Side-chain substitutions in a minibinder against an Avibacterium conjugative element protein

The target is a TIGR03757 family integrating conjugative element protein from Avibacterium, possibly represented here by a single domain. Its binding site is largely helical, with loop segments at the edges, and mixes hydrophobic and charged side chains.

Target sequence: MRTLNLIPLLLLISPLSWAAPDIQETQITVYTTENYPIQNANLAHQIYFIDRVEQLETQFSSSLSPNLKQAEKEVRNMMTSENWKQFEREIQEAYVGVTKAWATGIAKIPAIVFENDAHTPTVIYGETDVQRALTRYEQSHVRK

Starting binder sequence: MEELRRRIEAEKRWLSGEPSASRRSRFRKAVFLQALDEIEERLARGEDEEELAREFDELVELIDIVYRRFR

In silico complex, binder last:
């Protein structure tokens, strides 16, 4: 009673333990823009629209002064509006896609990225159909 | 403290020198300058410097990615 039983906790955690954290599932991430609609999008785990930052900036700058100091004042005034809270959420979400594309080294759009712990990540460019991309990926990585 | 304040000021100077001829680029610059100003104000009010330094570092990384990608 004075000492805790140090029996490994893994014996006491059962349901999630059988799911084994080492399951090697291929993660499918799409980097695209509105100009490249994605087919079979439900097969992807994540889809990022990397032109969204530019779209939001264009929307909110449409009436901005050409004078830099005046433009800064106008933007500060926008920041007090309710519309700003929505913009802030949307631009933050859009930046996630941009930063991930940069970190992944995406060279052009559209891109479908297949990531698996067992293999080097594979990038397929120029394809908008996730099913077709998946078929190509599987043909390249089928073991015999 | 004084080191973080200097870093914030340096970043603001660098950003102010970036081109901003288009409405979109002026908007982007103004947004980032305001975000830096807010960190500086919170530092002056005595908020936790370690947390502010982390927030500042994240903001700088984002600014660098955006200006590199959208140049």
């Amino acid at each position: 009673m004075r000492t805790l039983n140090l029996i490994p906790l893994l014996l006491l955690i059962s349901p999630l333990s059988w799911a084994a954290p080492d399951i090697q599932e291929t993660q499918i991430t799409v980097y695209t823009t509105e100009n490249y609609p994605i087919q079979n999008a439900n097969l992807a785990h994540q889809i990022y629209f990397i032109d969204r930052v530019e779209q939001l900036e264009t929307q909110f700058s449409s009436s901005l002064s050409p004078n830099l100091k005046q433009a800064e004042k106008e933007v500060r005034n926008m920041m007090t509006s309710e519309n700003w809270k929505q913009f802030e959420r949307e631009i933050q979400e859009a930046y996630v896609g941009v930063t991930k594309a940069w970190a992944t080294g995406i060279a052009k759009i559209p891109a479908i990225v297949f990531e698996n712990d067992a293999h080097t990540p594979t990038v397929i460019y120029g394809e908008t159909d996730v099913q077709r991309a998946l078929t190509r990926y599987e043909q390249s990585h089928v073991r015999k | 403290m004084e080191e973080l304040r200097r870093r914030i000021e340096a970043e603001k100077r660098w950003l102010s020198g970036e081109p901003s001829a288009s409405r979109r680029s002026r908007f982007r610059k103004a947004v980032f300058l305001q975000a830096l100003d807010e960190i500086e104000e919170r530092l002056a009010r005595g908020e936790d410097e370690e947390e502010l330094a982390r927030e500042f570092d994240e903001l700088v990384e984002l600014i660098d990615i955006v200006y590199r990608r959208f140049r």

The binder has 71 residues and meets the target through its second and third helices. The second lies along a surface running from target Glu54 to Phe87, while the third rests against target Tyr95, Thr99 and Trp102. All structures and effects on binding described here are computed predictions, not laboratory measurements. Each trial modifies the best design so far, called the reference, and is judged against it. Substitutions always refer to the binder.

The first trial is Arg26Gln, in the second helix, where the arginine hydrogen-bonds to the backbone of target Ser65 and lies against Pro66, Leu68 and Ala71. With this substitution, the predicted interaction is severely undermined. The variant has no reliably placed complex. Glutamine is shorter and uncharged, and probably cannot both reach the loop backbone and cover the neighbouring hydrophobic residues.

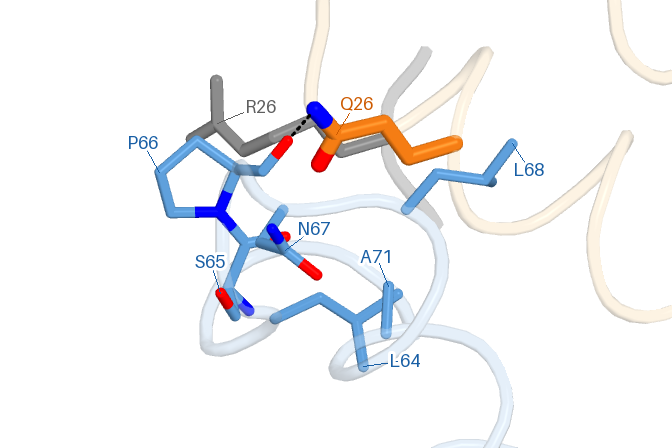
Arg26Gln near target Ser65, Pro66, Leu68 and Ala71, with the old side chain in gray, the new one in orange and target residues in blue. Dashes in these pictures mark polar contacts in a single prediction; the discussion ignores those that don't recur across predictions.

The second trial, Asp64Lys, reverses the charge of a third-helix residue that has no persistent contact with the target. Predicted engagement intensifies, and the variant becomes the reference. The lysine also lacks a stable partner, although binder Phe27 now touches target Leu64. The contacts do not explain the gain, which might reflect lysine's greater helix propensity or the altered charge.

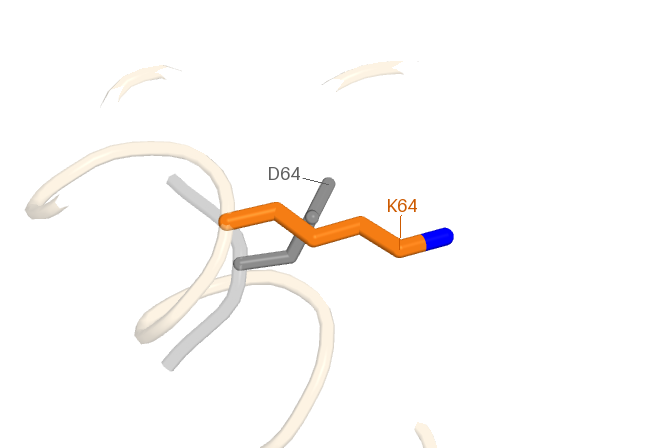
Asp64Lys, with no target residue near enough to be shown.

The third trial, Ala35Leu, enlarges a second-helix residue that sits against target Leu4 and Leu6. Modelled binding deteriorates sharply relative to the reference. The leucine leaves both partners and only grazes target Met79, while binder Glu38 and Leu59 lose target Thr3 and Ile7. The added bulk seems to displace the target's N-terminal segment.

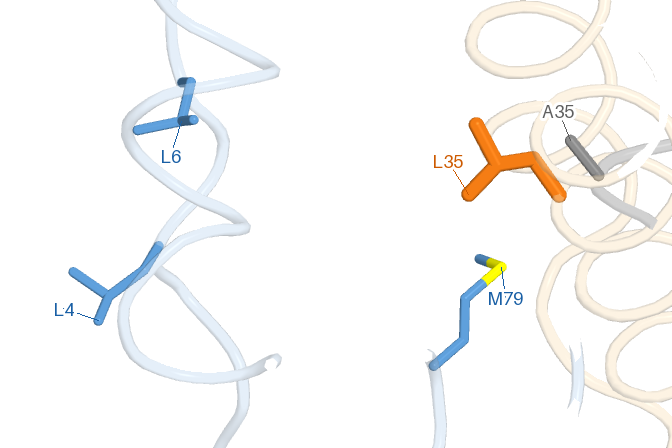
Ala35Leu with target Leu4, Leu6 and Met79.

The fourth trial is Arg68Lys, in the third helix, where the arginine has no consistent target contact in the current reference. The predicted interaction is essentially undisturbed, and the reference stands. Lysine likewise finds no partner, as might be expected of a conservative exchange at the periphery.

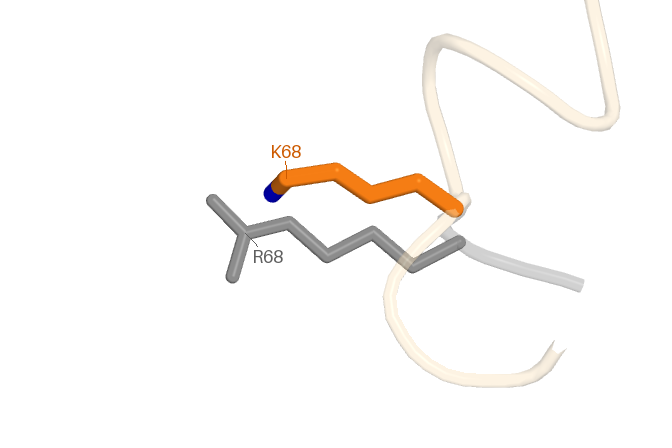
Arg68Lys, with no target residue within drawing range.

The fifth trial combines Arg23Lys/Gln34Val in the second helix. Arg23 touches target Ser61, Ser62 and Leu64 and hydrogen-bonds to the Ser62 backbone, while Gln34 touches target Leu4 and Met79. Computed engagement strengthens, and both substitutions enter the reference. Lys23 gives up Leu64 but keeps the serines and the hydrogen bond. Val34 settles against target Glu72, Val75, Arg76 and Met79. A compact nonpolar group plausibly suits this helical face, though neither substitution can be credited separately.

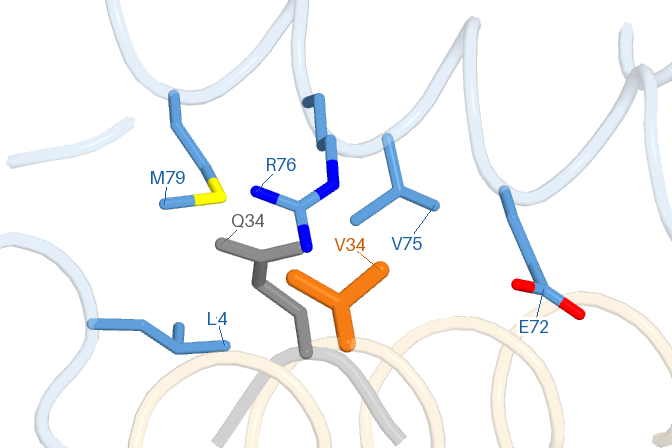
Gln34Val with target Leu4, Glu72, Val75, Arg76 and Met79.

The sixth trial applies Ala35Leu to the updated reference, in which the alanine contacts target Leu4. Predicted binding declines, and the substitution is set aside. The leucine again trades Leu4 for target Met79, and binder Val34 loses target Val75. A penalty in both backgrounds suggests that there is little room at this position.

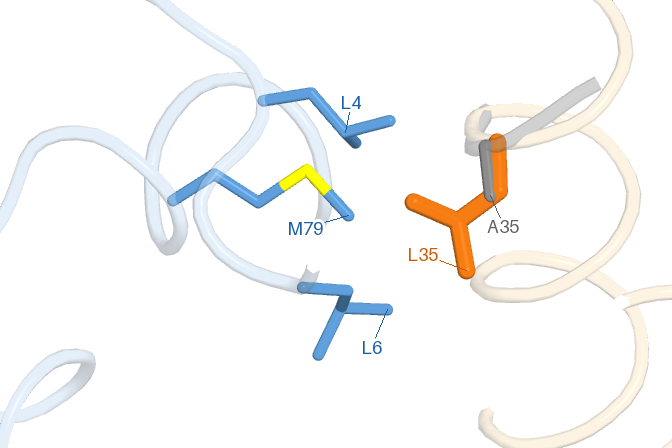
Ala35Leu beside target Leu4, Leu6 and Met79.

The seventh trial, Ala35Leu/Leu62Val, pairs that enlargement at the target Leu4 contact with the shortening of a third-helix leucine that touches target Leu6 and Tyr95. Together they greatly undermine the modelled interaction. Leu35 again moves to target Met79, and Val62 makes no lasting contact. Because the loss exceeds that from Ala35Leu alone, valine is probably too short to reach the tyrosine, at least in this combination.

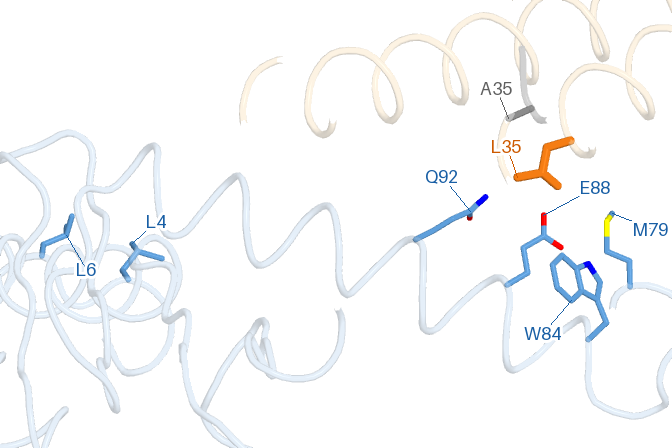
Ala35Leu with target Leu4, Leu6, Met79, Trp84, Glu88 and Gln92.

The eighth trial is Ala30Leu/Ile65Val. Ala30, in the second helix, lies against target Ala71 and Glu72, and Ile65, in the third, against target Thr99 and Trp102. Predicted engagement wanes, and the reference is retained. Leu30 adds target Leu68 and Val75, whereas Val65 only brushes Thr99. The binder shifts, and its residues 26, 29 and 31 lose target Leu64, Leu68 and Val75, respectively. The leucine may act as a wedge, but the two effects are not separated.

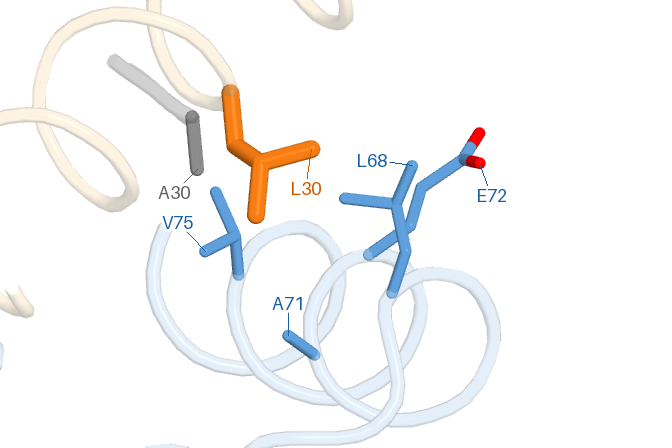
Ala30Leu with target Leu68, Ala71, Glu72 and Val75.

The ninth trial, Ile65Ala, trims the same isoleucine at target Thr99 and Trp102 to a methyl group. Computed binding holds steady, and the reference is unchanged. The alanine keeps both partners and adds target Val98. Bulk therefore appears dispensable here, which casts suspicion on Leu30 in the preceding trial without establishing its role.

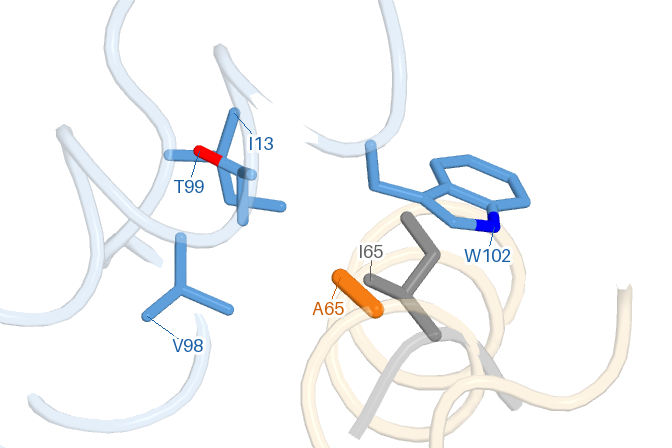
Ile65Ala with target Ile13, Val98, Thr99 and Trp102.

The tenth trial is Arg69Phe, near the end of the third helix, where the arginine touches target Ile50 and hydrogen-bonds to its backbone. The substitution reinforces the predicted interaction and is carried forward. Phenylalanine forfeits the hydrogen bond but nestles among target Ile50, Val98 and Ala101. Binder Phe32 and Phe70 also gain target Tyr95 and Val98, respectively, and binder Arg24 forms a salt bridge with target Glu54. This nonpolar patch probably accommodates an aromatic ring better than a charged group, which is costly to remove from water.

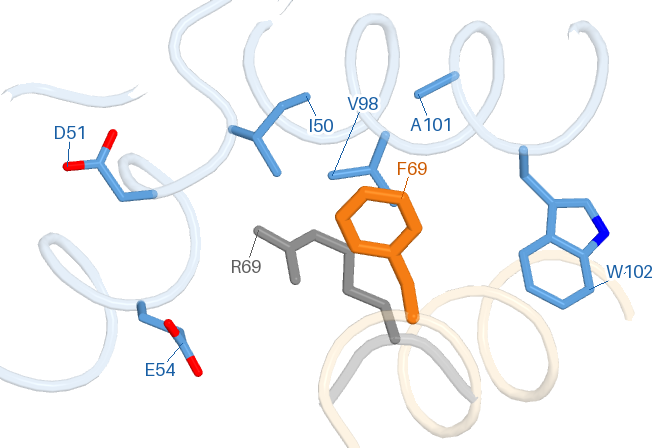
Arg69Phe with target Ile50, Val98, Ala101 and Trp102.

The eleventh trial is Ser16Glu/Arg24Lys. Ser16, in the first helix, has no regular target contact, while Arg24, in the second, touches target Glu54 and Glu57 and pairs its charge with Glu54. Modelled engagement persists essentially unchanged, and neither substitution is adopted. Glu16 only skims target Leu68, and Lys24 preserves both contacts and the salt bridge. Either basic side chain appears able to serve this acidic patch.

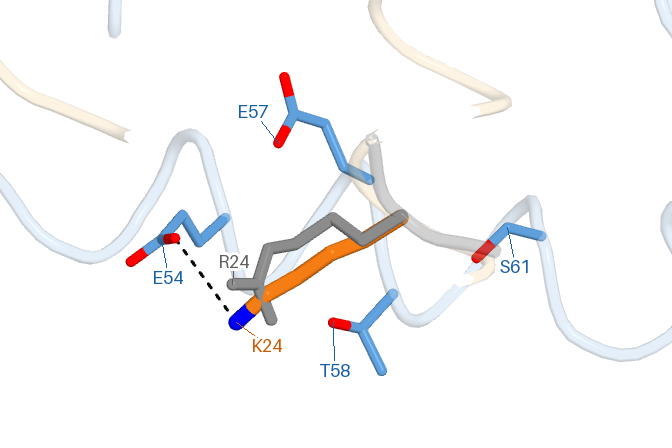
Arg24Lys with target Glu54, Glu57, Thr58 and Ser61.

The twelfth trial returns to Arg68Lys, now that the arginine rests against target Trp102. Predicted binding stays level with the reference, which is kept. Lysine maintains the contact, presumably because it too offers a long aliphatic stem to the indole ring.

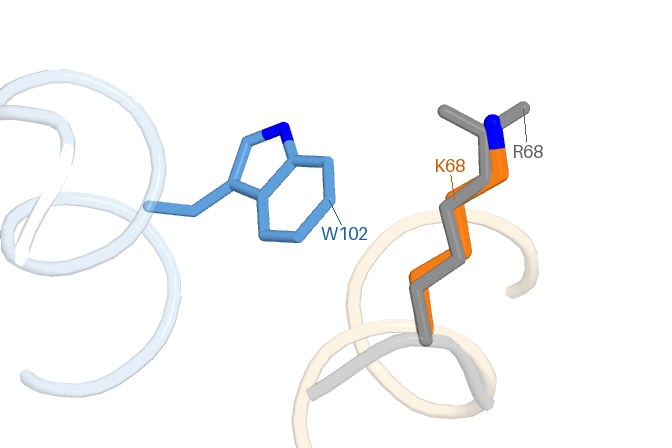
Arg68Lys beside target Trp102.

The thirteenth trial, Phe27Val/Ala30Leu, alters the middle of the second helix. Phe27 is enclosed by target Glu57, Phe60, Ser61, Leu64, Val75, Trp84 and Phe87, and Ala30 touches target Ala71 and Glu72. With this pair, the computed interaction is badly undermined, so it is discarded. Val27 no longer reaches Leu64, Val75 or Trp84, Leu30 exchanges Ala71 for Val75, and binder Lys23 and Arg26 lose their hydrogen bonds to the target backbone. An underfilled pocket is a likely cause, although crowding by the leucine may contribute.

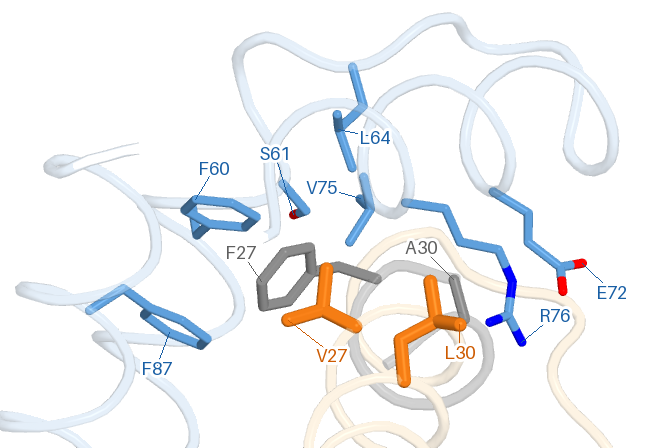
Phe27Val/Ala30Leu with target Phe60, Leu64, Glu72, Val75 and Phe87.

The fourteenth trial, Lys23Asn, replaces the lysine that touches target Ser61 and Ser62 and hydrogen-bonds to the Ser62 backbone. Engagement is predicted to remain much the same, and the lysine stays. Asparagine hydrogen-bonds to the backbone of both serines, suggesting that a hydrogen-bond donor suffices here without a positive charge.

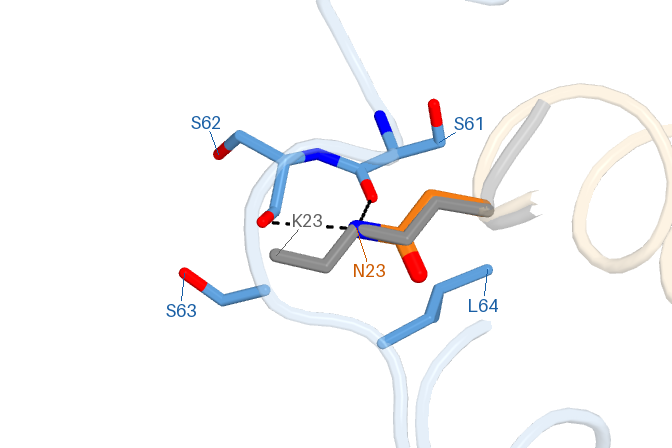
Lys23Asn with target Ser61, Ser62, Ser63 and Leu64.

The fifteenth trial, Arg68Met, removes the charge from the residue lying against target Trp102. Modelled binding is comparable to that of the reference, which remains in place. Methionine keeps the tryptophan contact. Together with the lysine variants, this implies that charge matters little at this position.

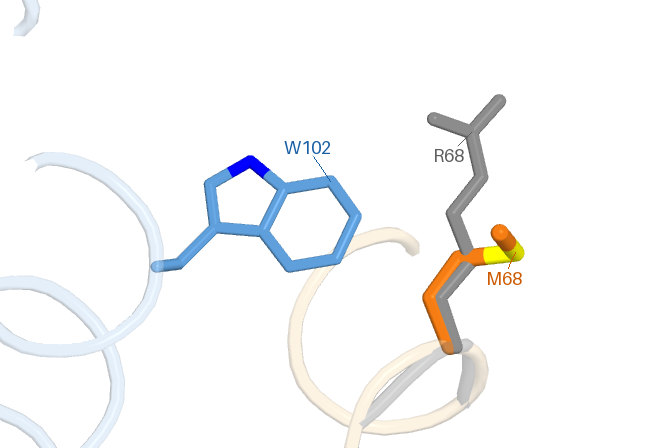
Arg68Met beside target Trp102.

The sixteenth trial, Phe32Trp, enlarges a second-helix ring that contacts target Leu6 and Tyr95. The substitution weakens the predicted interaction and is not retained. Tryptophan loses Leu6 and makes only marginal contact with Tyr95, while binder Arg26 and Phe69 lose target Leu68 and Ile50. The indole probably fits this space poorly and disturbs the seating of both helices.

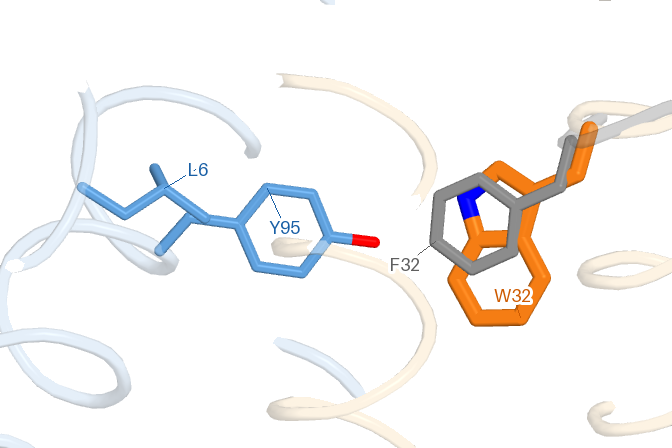
Phe32Trp with target Leu6 and Tyr95.

The seventeenth trial is Phe32Tyr/Leu62Phe. Both original residues touch target Tyr95, and Phe32 also meets target Leu6. Computed engagement falls, leaving the reference in place. Tyr32 hydrogen-bonds to Tyr95 but loses the nonpolar packing, and Phe62 contacts target Tyr95 and Thr99. Binder Arg26, Ile65 and Phe69 lose target Leu68, Thr99 and Ile50, respectively. The larger side chains may crowd the target tyrosine, though their individual contributions are unresolved.

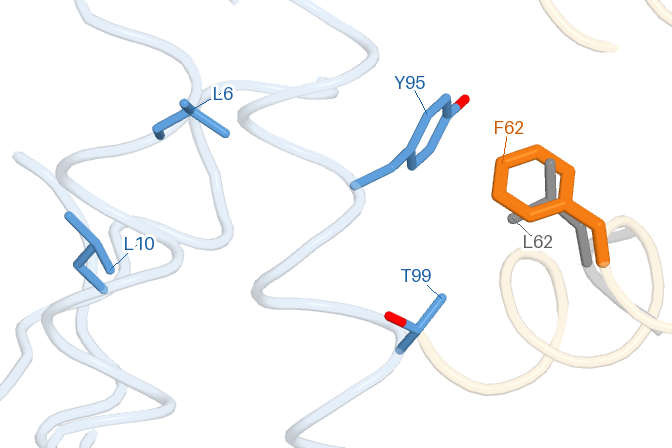
Leu62Phe with target Leu6, Leu10, Tyr95 and Thr99.

The best design overall is thus the product of the tenth trial, carrying Arg23Lys/Gln34Val/Asp64Lys/Arg69Phe. It is predicted to bind far better than the starting design, and its interface is modelled with confidence.

Final binder sequence: MEELRRRIEAEKRWLSGEPSASKRSRFRKAVFLVALDEIEERLARGEDEEELAREFDELVELIKIVYRFFR

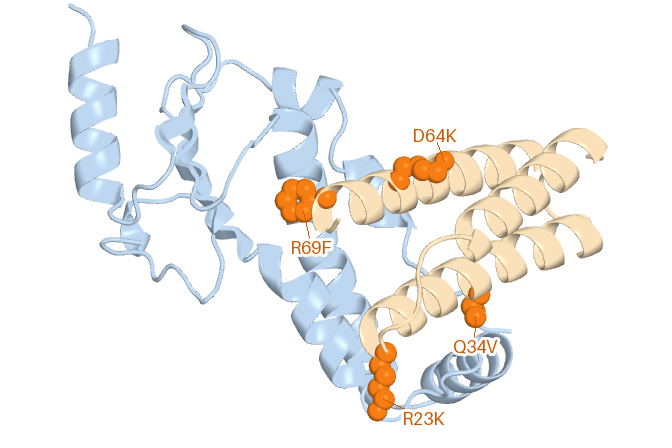
The whole final complex, with the target in pale blue, the binder in pale orange and side chains that differ from the start as orange spheres.

Taken together, the predictions favour a binder that fills the hydrophobic recesses of this target without forcing the helices apart. On the second helix, they favour phenylalanine at position 27, in the pocket lined by target Phe60, Val75, Trp84 and Phe87, and arginine at 26, reaching the Ser65 backbone. Phenylalanine at 32 suits target Leu6 and Tyr95, and small residues suit 30 and 35. Valine at 34 fits against target Val75, although its benefit is seen only alongside Lys23. On the third helix, the favoured residues are phenylalanine at 69, among target Ile50, Val98 and Ala101, and leucine at 62, against target Tyr95. Lysine is preferred to aspartate at 64, despite making no stable contact.

The margins are more permissive in the models. Position 23 accepts different hydrogen-bond donors, 24 either arginine or lysine opposite target Glu54 and Glu57, 65 isoleucine or alanine, and 68 a long side chain with or without charge. The predictions argue most directly against glutamine at 26, leucine at 35 and tryptophan at 32. On the evidence of combined substitutions only, they also discourage shrinking residue 27, enlarging 30, placing tyrosine at 32, and making 62 either smaller or larger.